The starting design is a 78-residue minibinder that lays a helix, its N-terminal strands and their loops against a largely helical surface of a TetR C-terminal domain-containing protein from Actinomycetota.

Target sequence: MTVDERHVFAALADELIPRAQGMPSASEAEVPTVWLDVALHARPDLIGPLREAIARAGTTAPRDSLEKLNSAHGQLFDALTTATAGAYLLNPDVRRLIGYPGQVPHPLTDDTAEYFDLLEKVVERGEIYRHASG

Starting design: SYLPVLESLKFKGNELIIILKLYNKDDEDSDIEEEFTYDKEGVFEDDDEEDDDEKLAKFFMDAASDAFSVMYFIAKKQ

Backbone model:
Amino acid sequence: MTVDERHVFAALADELIPRAQGMPSASEAEVPTVWLDVALHARPDLIGPLREAIARAGTTAPRDSLEKLNSAHGQLFDALTTATAGAYLLNPDVRRLIGYPGQVPHPLTDDTAEYFDLLEKVVERGEIYRHASG
Amino acid sequence: SYLPVLESLKFKGNELIIILKLYNKDDEDSDIEEEFTYDKEGVFEDDDEEDDDEKLAKFFMDAASDAFSVMYFIAKKQ
Repeated sequence: MTVDERHVFAALADELIPRAQGMPSASEAEVPTVWLDVALHARPDLIGPLREAIARAGTTAPRDSLEKLNSAHGQLFDALTTATAGAYLLNPDVRRLIGYPGQVPHPLTDDTAEYFDLLEKVVERGEIYRHASG
Repeated sequence: SYLPVLESLKFKGNELIIILKLYNKDDEDSDIEEEFTYDKEGVFEDDDEEDDDEKLAKFFMDAASDAFSVMYFIAKKQ
């Protein structure tokens, strides 16, 4: 994705996921720059439709562009929303904000400490939980 | 026309809860809102596969795809 494509995408994504209720916008959550690439790696079939949606949107007002994609290009709109919302949920900070109780994100924190804390709680309750550890 | 917008995200137990709202600049009091619930239990039942982040990515993207697809269909009926 080119710098220009990411710029257009960011404007569209921020209309779908604006800053609200203590949650970051798509851009604040690094969706256009970091997490989009992770999402497209998992779903490379979305790359083509996403780039076409971006090209059709161009520099037009992002809300008007989204309405046009939604009404006339449903498959492109679907790819855009899937990539945007999916990438947003891949951000570890977003997952933490929504109450995700699972594994600690590995880029910023050592998972070992968090795993030991979770394991201790499970053992105290008389339950044994399998850990995804290497 | 109406546009699906993310209203709320929540994670309770093993469930991802997505709330989408249909937005229209001329009808800000729209009550067209849907709640979607997705169970992630399948991702954590696997035997310590090395691609756990990729499995989570697929789970999140599948949930988002389903929720937005349903709301897109509802928006077209407005």

On the binder's N-terminal side, Leu6 and Phe11 form backbone hydrogen bonds with target Leu16 and Ile98, while Leu9 rests on target Tyr88, Leu89 and Ile98. The binder's helix presents Phe60, Met61, Phe68 and Tyr72 to the neighboring surface. Every structure and effect described here comes from computational prediction rather than measurement. Mutations always refer to the binder, and each candidate is built on the current lead, the best design so far.

V5I+L6F appears, in the model, to impair binding. Ile5 still meets target Pro18, but Phe6 gives up the backbone hydrogen bond to target Leu16 and the packing on Tyr88, reaching Ala85 instead. Binder Ala64 and Phe68 lose their contact with that alanine. The ring may be too bulky here, though the two mutations aren't separated.

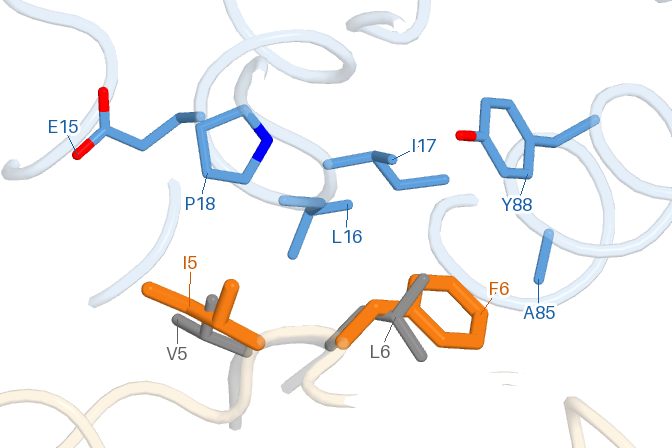
V5I+L6F near target Leu16, Ile17, Pro18, Ala85 and Tyr88, with old side chains gray, new ones orange and target residues blue. These views use one predicted model apiece and draw its polar contacts as dashes; the description keeps to bonds found in a majority of the models.

The M61A+A75G variant is a worse predicted binder than the current lead, and cannot be placed reliably on the target. Binder Met61 spans target Ala39, Arg43, Thr82 and Gly86, a reach alanine lacks. Ala75 only grazes target Asn70, but glycine there could weaken the helix.

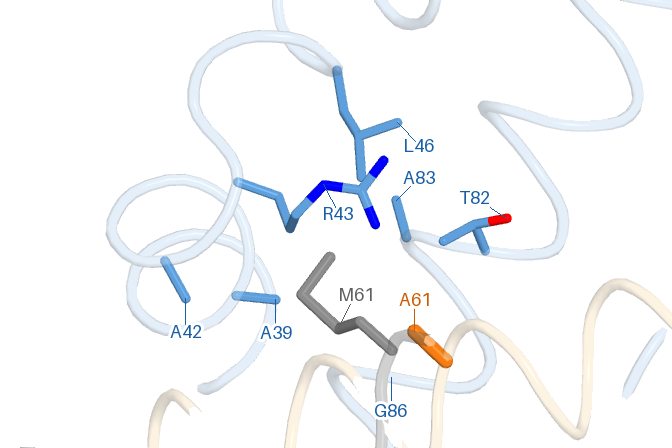
M61A with target Ala39, Arg43, Thr82 and Gly86.

Engineered into the current lead, E7D+L9F is expected to loosen binding, again without a dependable pose. Aspartate may be too short for the hydrogen bond Glu7 makes to target Gln21, and phenylalanine may crowd the space Leu9 fills among target Tyr88, Leu89 and Ile98.

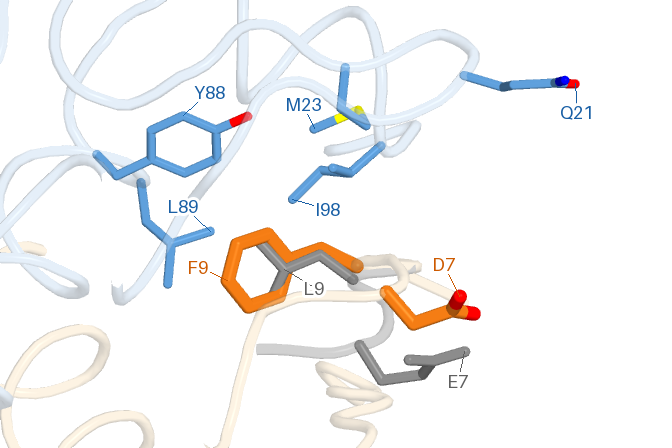
E7D+L9F beside target Gln21, Tyr88, Leu89 and Ile98.

According to the prediction, K10G binds far worse than the current lead, with no trustworthy placement. Binder Lys10 hardly touches target Ile98, so its contacts don't explain this. Glycine is a poor strand former, and I suspect it unsettles the strand that presents Leu9 and Phe11.

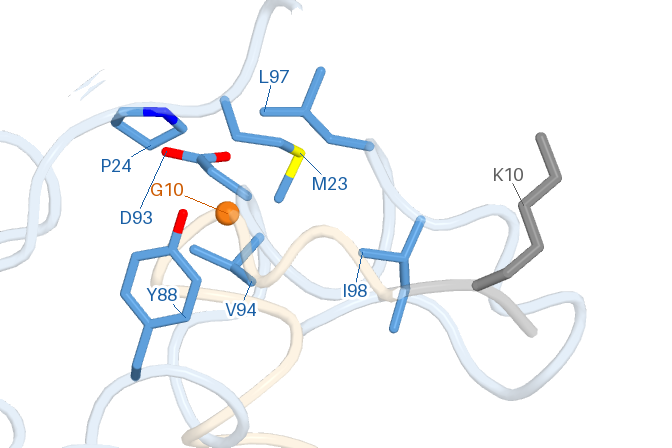
K10G laid onto the earlier design's pose, near target Tyr88, Val94, Leu97 and Ile98.

Basically, L6I+D52Y leaves predicted binding where it was. Ile6 keeps the backbone bond to target Leu16 and the packing on Ile17, but drops Tyr88. Tyr52 hydrogen-bonds to target Tyr100, where the aspartate had no lasting contact. Those changes may cancel, or both may be minor. The design stays as it is.

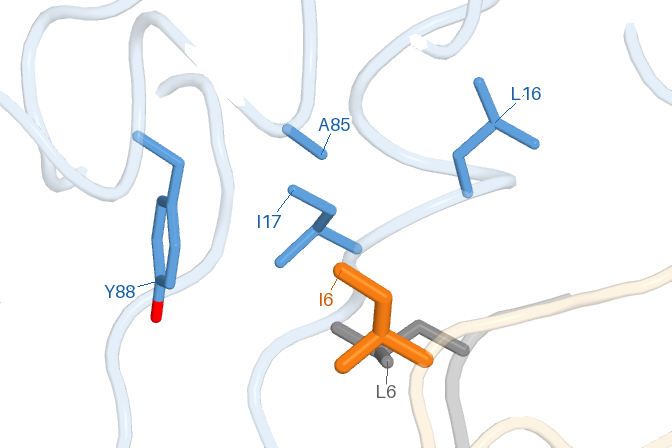
L6I among target Leu16, Ile17, Ala85 and Tyr88.

Swapped into the current lead, F11M+F60S impairs computed binding and leaves the pose uncertain. Two aromatic rings go at once: Phe11 from target Ile98, Tyr100 and Pro101, and Phe60 from target Leu89 and Arg95. Losing that nonpolar surface is a plausible cause, but I can't apportion it.

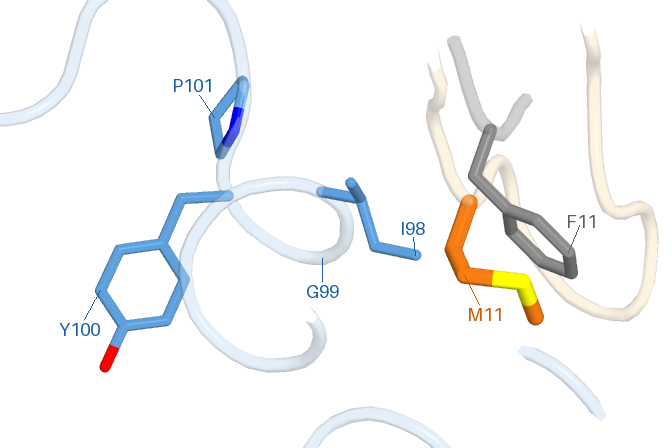
F11M next to target Ile98, Gly99, Tyr100 and Pro101.

V70K+A75S appears to improve predicted binding, and both mutations are carried forward. The contacts offer no explanation: binder position 70 has no steady partner before or after, and Ser75 merely brushes target Asn70, as the alanine did. A more polar helix surface might help indirectly.

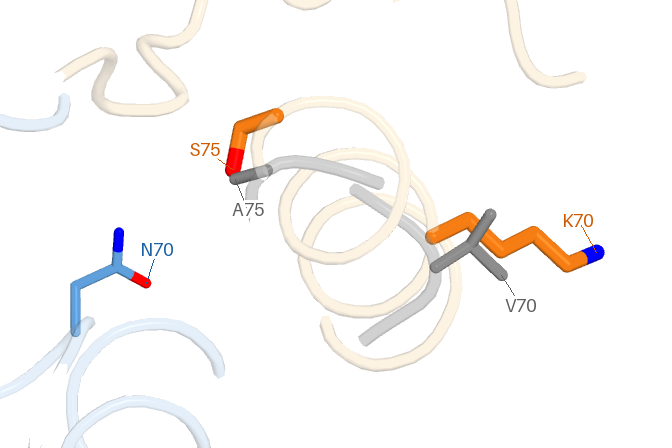
V70K+A75S with target Asn70.

The F11L+D62E variant is modelled as a weaker binder than the current lead. Leu11 holds the backbone bond and packing with target Ile98 but loses Tyr100 and Pro101, while position 62 only skims target Arg43 with either acid. Binder Leu16 also leaves target Leu89, and a new salt bridge from binder Asp53 to target Arg95 apparently doesn't compensate. A flat ring may suit position 11 better.

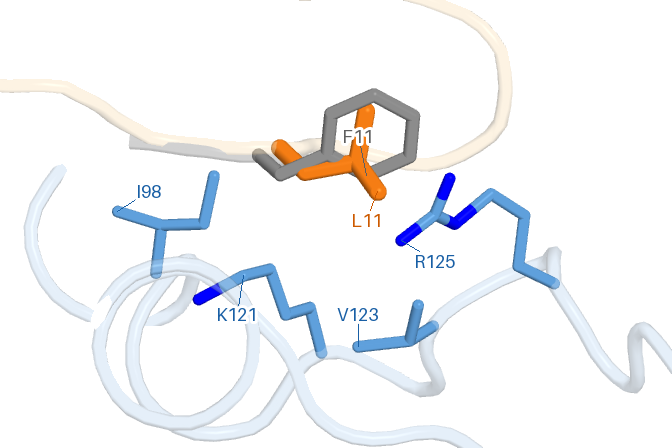
F11L, with the old binder laid onto the new pose, near target Ile98, Lys121, Val123 and Arg125.

Introducing F11Y+F68Q loosens predicted binding severely, and no reliable complex emerges. Tyrosine adds a hydroxyl to the ring lying against target Ile98, Tyr100 and Pro101. Glutamine puts a polar amide where Phe68 covered target Thr81 and Ala85. Either could be costly if buried without a partner.

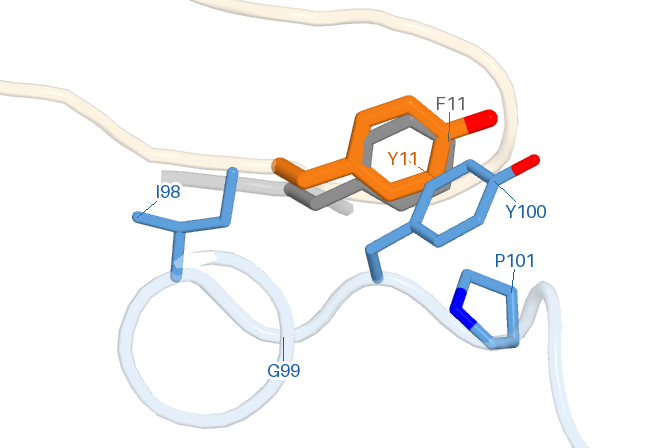
F11Y facing target Ile98, Gly99, Tyr100 and Pro101.

By the prediction, L56M+S65A binds about as well as the current lead, so it isn't adopted. Met56 keeps target Tyr100 and adds Arg95. Ala65 still sits on target Thr82 without the serine's hydrogen bond, and binder Leu16 loses target Leu89. That hydrogen bond looks dispensable, at least in this pairing.

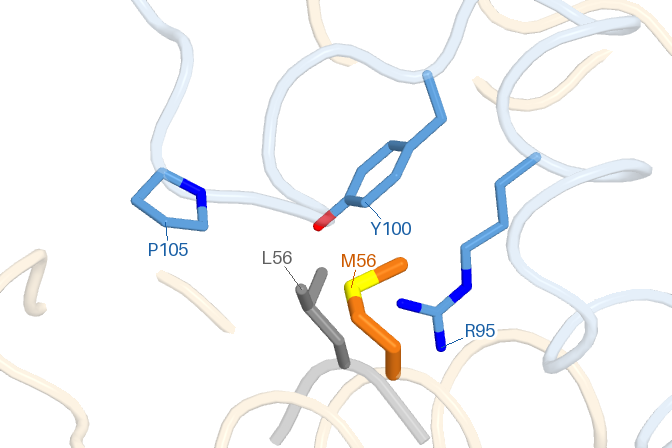
L56M with target Arg95, Tyr100 and Pro105.

L6M+S65E pushes predicted binding upward and becomes the current lead. Met6 preserves leucine's contacts with target Leu16, Ile17 and Tyr88. Glu65 stays on target Thr82 and trades the serine's hydrogen bond for a salt bridge with Arg43, while binder Tyr72 loses its bond to the target Asn70 backbone. The charge pair is the most visible gain, though methionine may contribute.

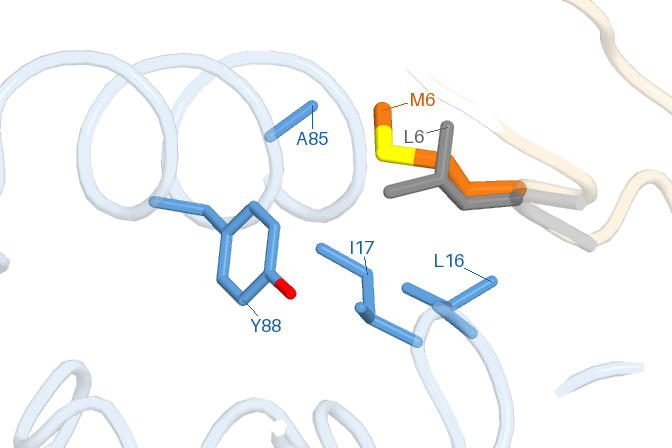
L6M against target Leu16, Ile17, Ala85 and Tyr88.

Swapped in alone, Y72R boosts computed binding and is kept. By this point Tyr72 has only a glancing contact with target Asn70. Arginine lies along target Asn70, Gly74 and Phe77 and forms a salt bridge with Asp78. It probably suits this spot because its long chain supplies packing while its tip meets the acid.

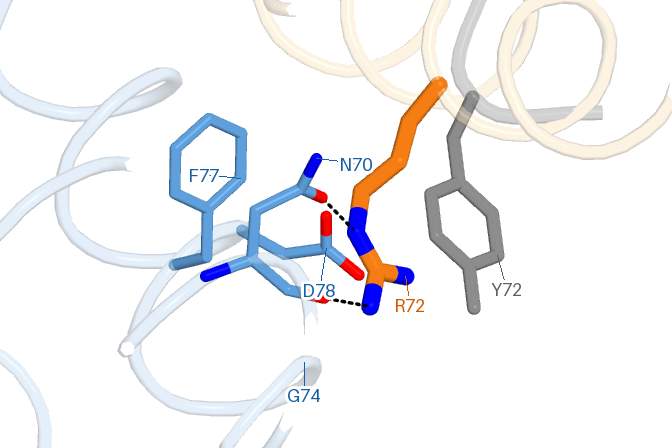
Y72R alongside target Asn70, Gly74, Phe77 and Asp78.

L56D+M61S appears to impair predicted binding badly. Asp56 stays against target Tyr100 and even hydrogen-bonds to it. Ser61, however, loses methionine's packing on target Ala39, Arg43 and Gly86, only grazing Thr82 and Gly86, and binder Leu3 slips off target Glu67 and Asn70. Together with the M61A candidate, this suggests position 61 needs length, although neither isolates it.

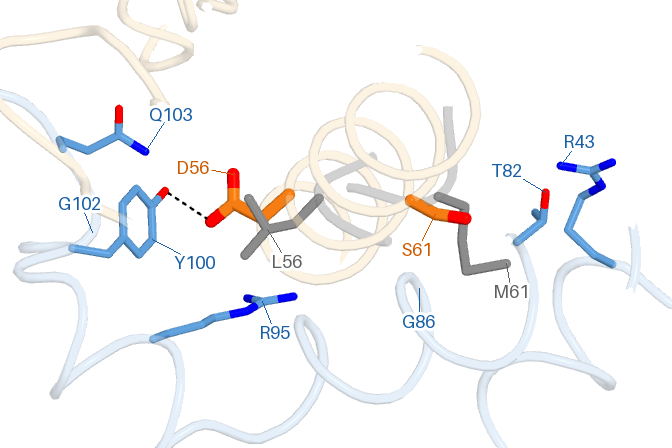
L56D+M61S near target Arg43, Thr82, Gly86, Arg95 and Tyr100.

The F11H+L56A variant is about as good a predicted binder as the current lead, which stays. His11 gives up target Ile98 but keeps Tyr100 and Pro101, and packs on Gly99 while hydrogen-bonding to its backbone. Ala56 leaves target Tyr100 and scarcely reaches Leu90. Binder Met6 picks up target Ala85, and Glu7 picks up Pro18 and Ala20. Position 11 thus seems to accept a compact polar ring, and Leu56 looks expendable.

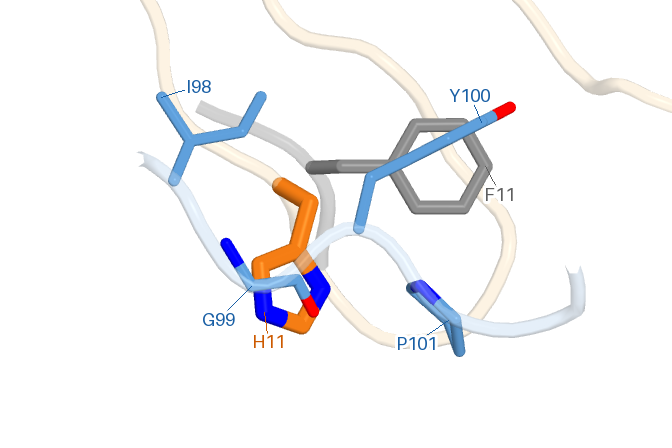
F11H beside target Ile98, Gly99, Tyr100 and Pro101.

Engineered into the current lead, E65Q+R72K sharply loosens modelled binding. Neutral Gln65 stays on target Thr82 but loses the Arg43 salt bridge. Lys72 retains target Asn70 and the Asp78 bridge, yet no longer covers Gly74 and Phe77. Binder Leu3, Phe60 and Phe68 also shed contacts, despite gains from Lys25 to target Asp64 and Ala57 to target Leu90. Two conservative-looking mutations can evidently add up to a large change.

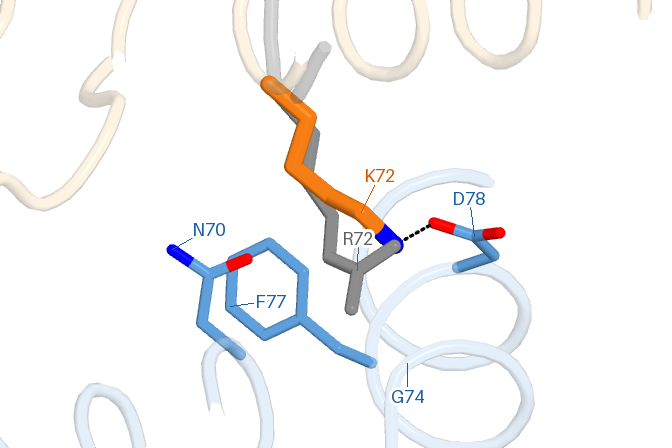
R72K with target Asn70, Gly74, Phe77 and Asp78.

According to the prediction, E35H+K76H binds better than the current lead, and replaces it. Neither original residue has a stable target contact, and His35 makes none either. His76 packs against target Asn70 and hydrogen-bonds to it, backbone included, making it the likelier contributor. Elsewhere, binder Met6 gains target Ala85 and Glu7 gains Pro18 and Ala20, while binder Tyr23 and Leu56 lose target Arg63 and Tyr100, respectively.

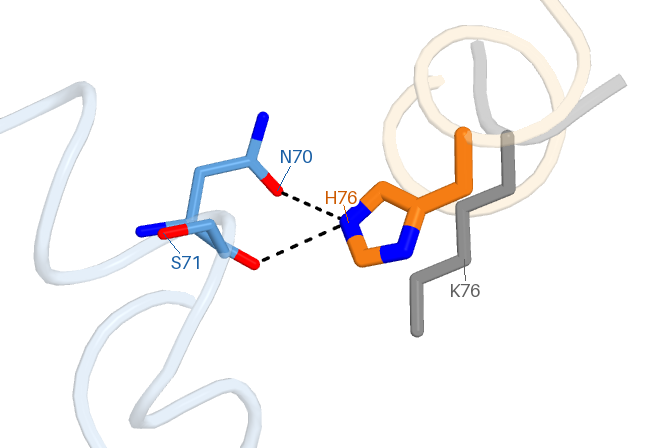
K76H next to target Asn70 and Ser71.

Basically, E7T moves predicted binding nowhere, and is not kept. Glu7 packs on target Pro18 and Ala20, whereas threonine just brushes Ala20 and Gln21. Binder Leu56 regains target Tyr100 and Met6 loses Ala85. The glutamate's packing seems to count for little.

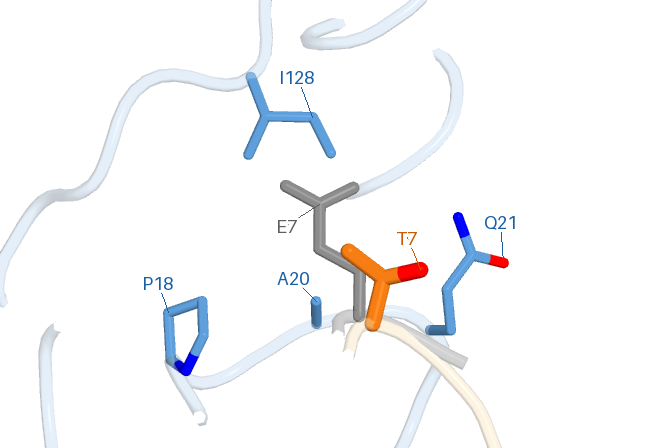
E7T near target Pro18, Ala20 and Gln21.

Swapped into the current lead, E7T+D31Y impairs predicted binding. Thr7 again makes only faint contacts, here with target Ala20, Gln21 and Met23, and binder Leu56 regains target Tyr100. Since E7T alone is neutral, suspicion falls on D31Y, at least in this combination. Position 31 has no steady target contact either way, so the reason is unclear.

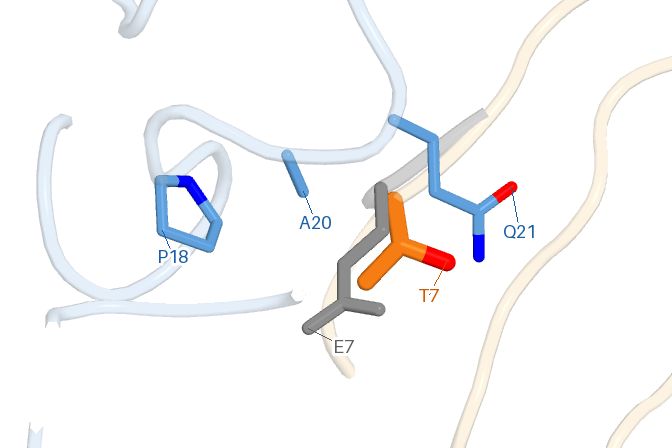
E7T with target Pro18, Ala20 and Gln21.

F60L+F68H appears to weaken binding in the model. Leu60 keeps target Leu89, Leu90 and Arg95 but falls short of Tyr100. His68 keeps target Thr81 but loses Ala85. Each replacement covers less than phenylalanine does, which plausibly accounts for the drop.

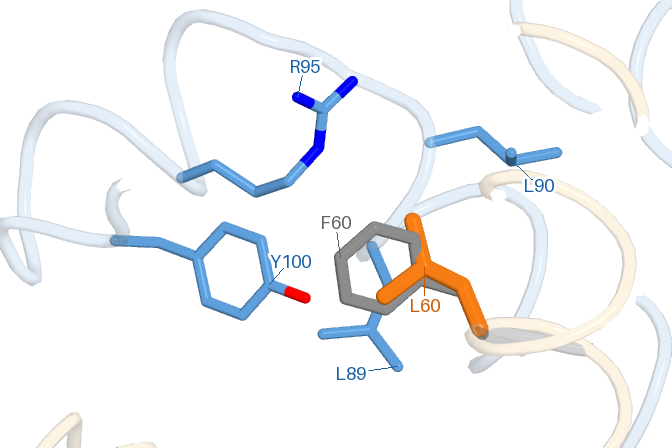
F60L among target Leu89, Leu90, Arg95 and Tyr100.

The best design overall carries L6M+E35H+S65E+V70K+Y72R+A75S+K76H. It is predicted to bind far better than the start, with a confidently modelled interface.

Final design: SYLPVMESLKFKGNELIIILKLYNKDDEDSDIEEHFTYDKEGVFEDDDEEDDDEKLAKFFMDAAEDAFSKMRFISHKQ

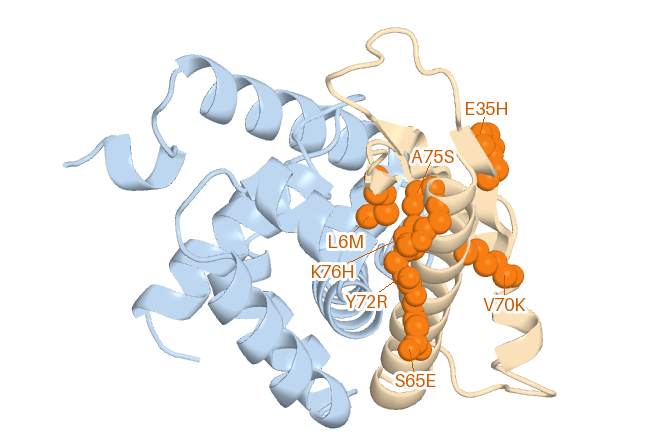
The whole final complex, with the target pale blue, the binder pale orange and side chains that differ from the start as orange spheres.

For this target, the predictions favor a nonpolar center with well-matched polar residues around it. In the center, that means binder Phe60 over target Leu89, Leu90, Arg95 and Tyr100, a long Met61 over target Ala39, Arg43 and Gly86, and Phe68 over target Thr81 and Ala85. On the strand side, they favor an aliphatic residue such as methionine at binder position 6, with its backbone bonded to target Leu16. Leu9 covers target Tyr88, Leu89 and Ile98, and phenylalanine or histidine at position 11 covers target Tyr100 and Pro101.

Around that center, the favored binder residues are Glu65 for target Arg43, Arg72 for target Phe77 and Asp78, and Ser75 and His76, which both hydrogen-bond to target Asn70 in the final model. Binder positions 7 and 56 show some tolerance.

The predictions argue against glycine at binder position 10, phenylalanine at 6 or 9, smaller or polar replacements at 60, 61 and 68, and weakening the interactions at 65 and 72 together. Of those warnings, only K10G rests on a lone mutation, so treat the others as inferences from pairs.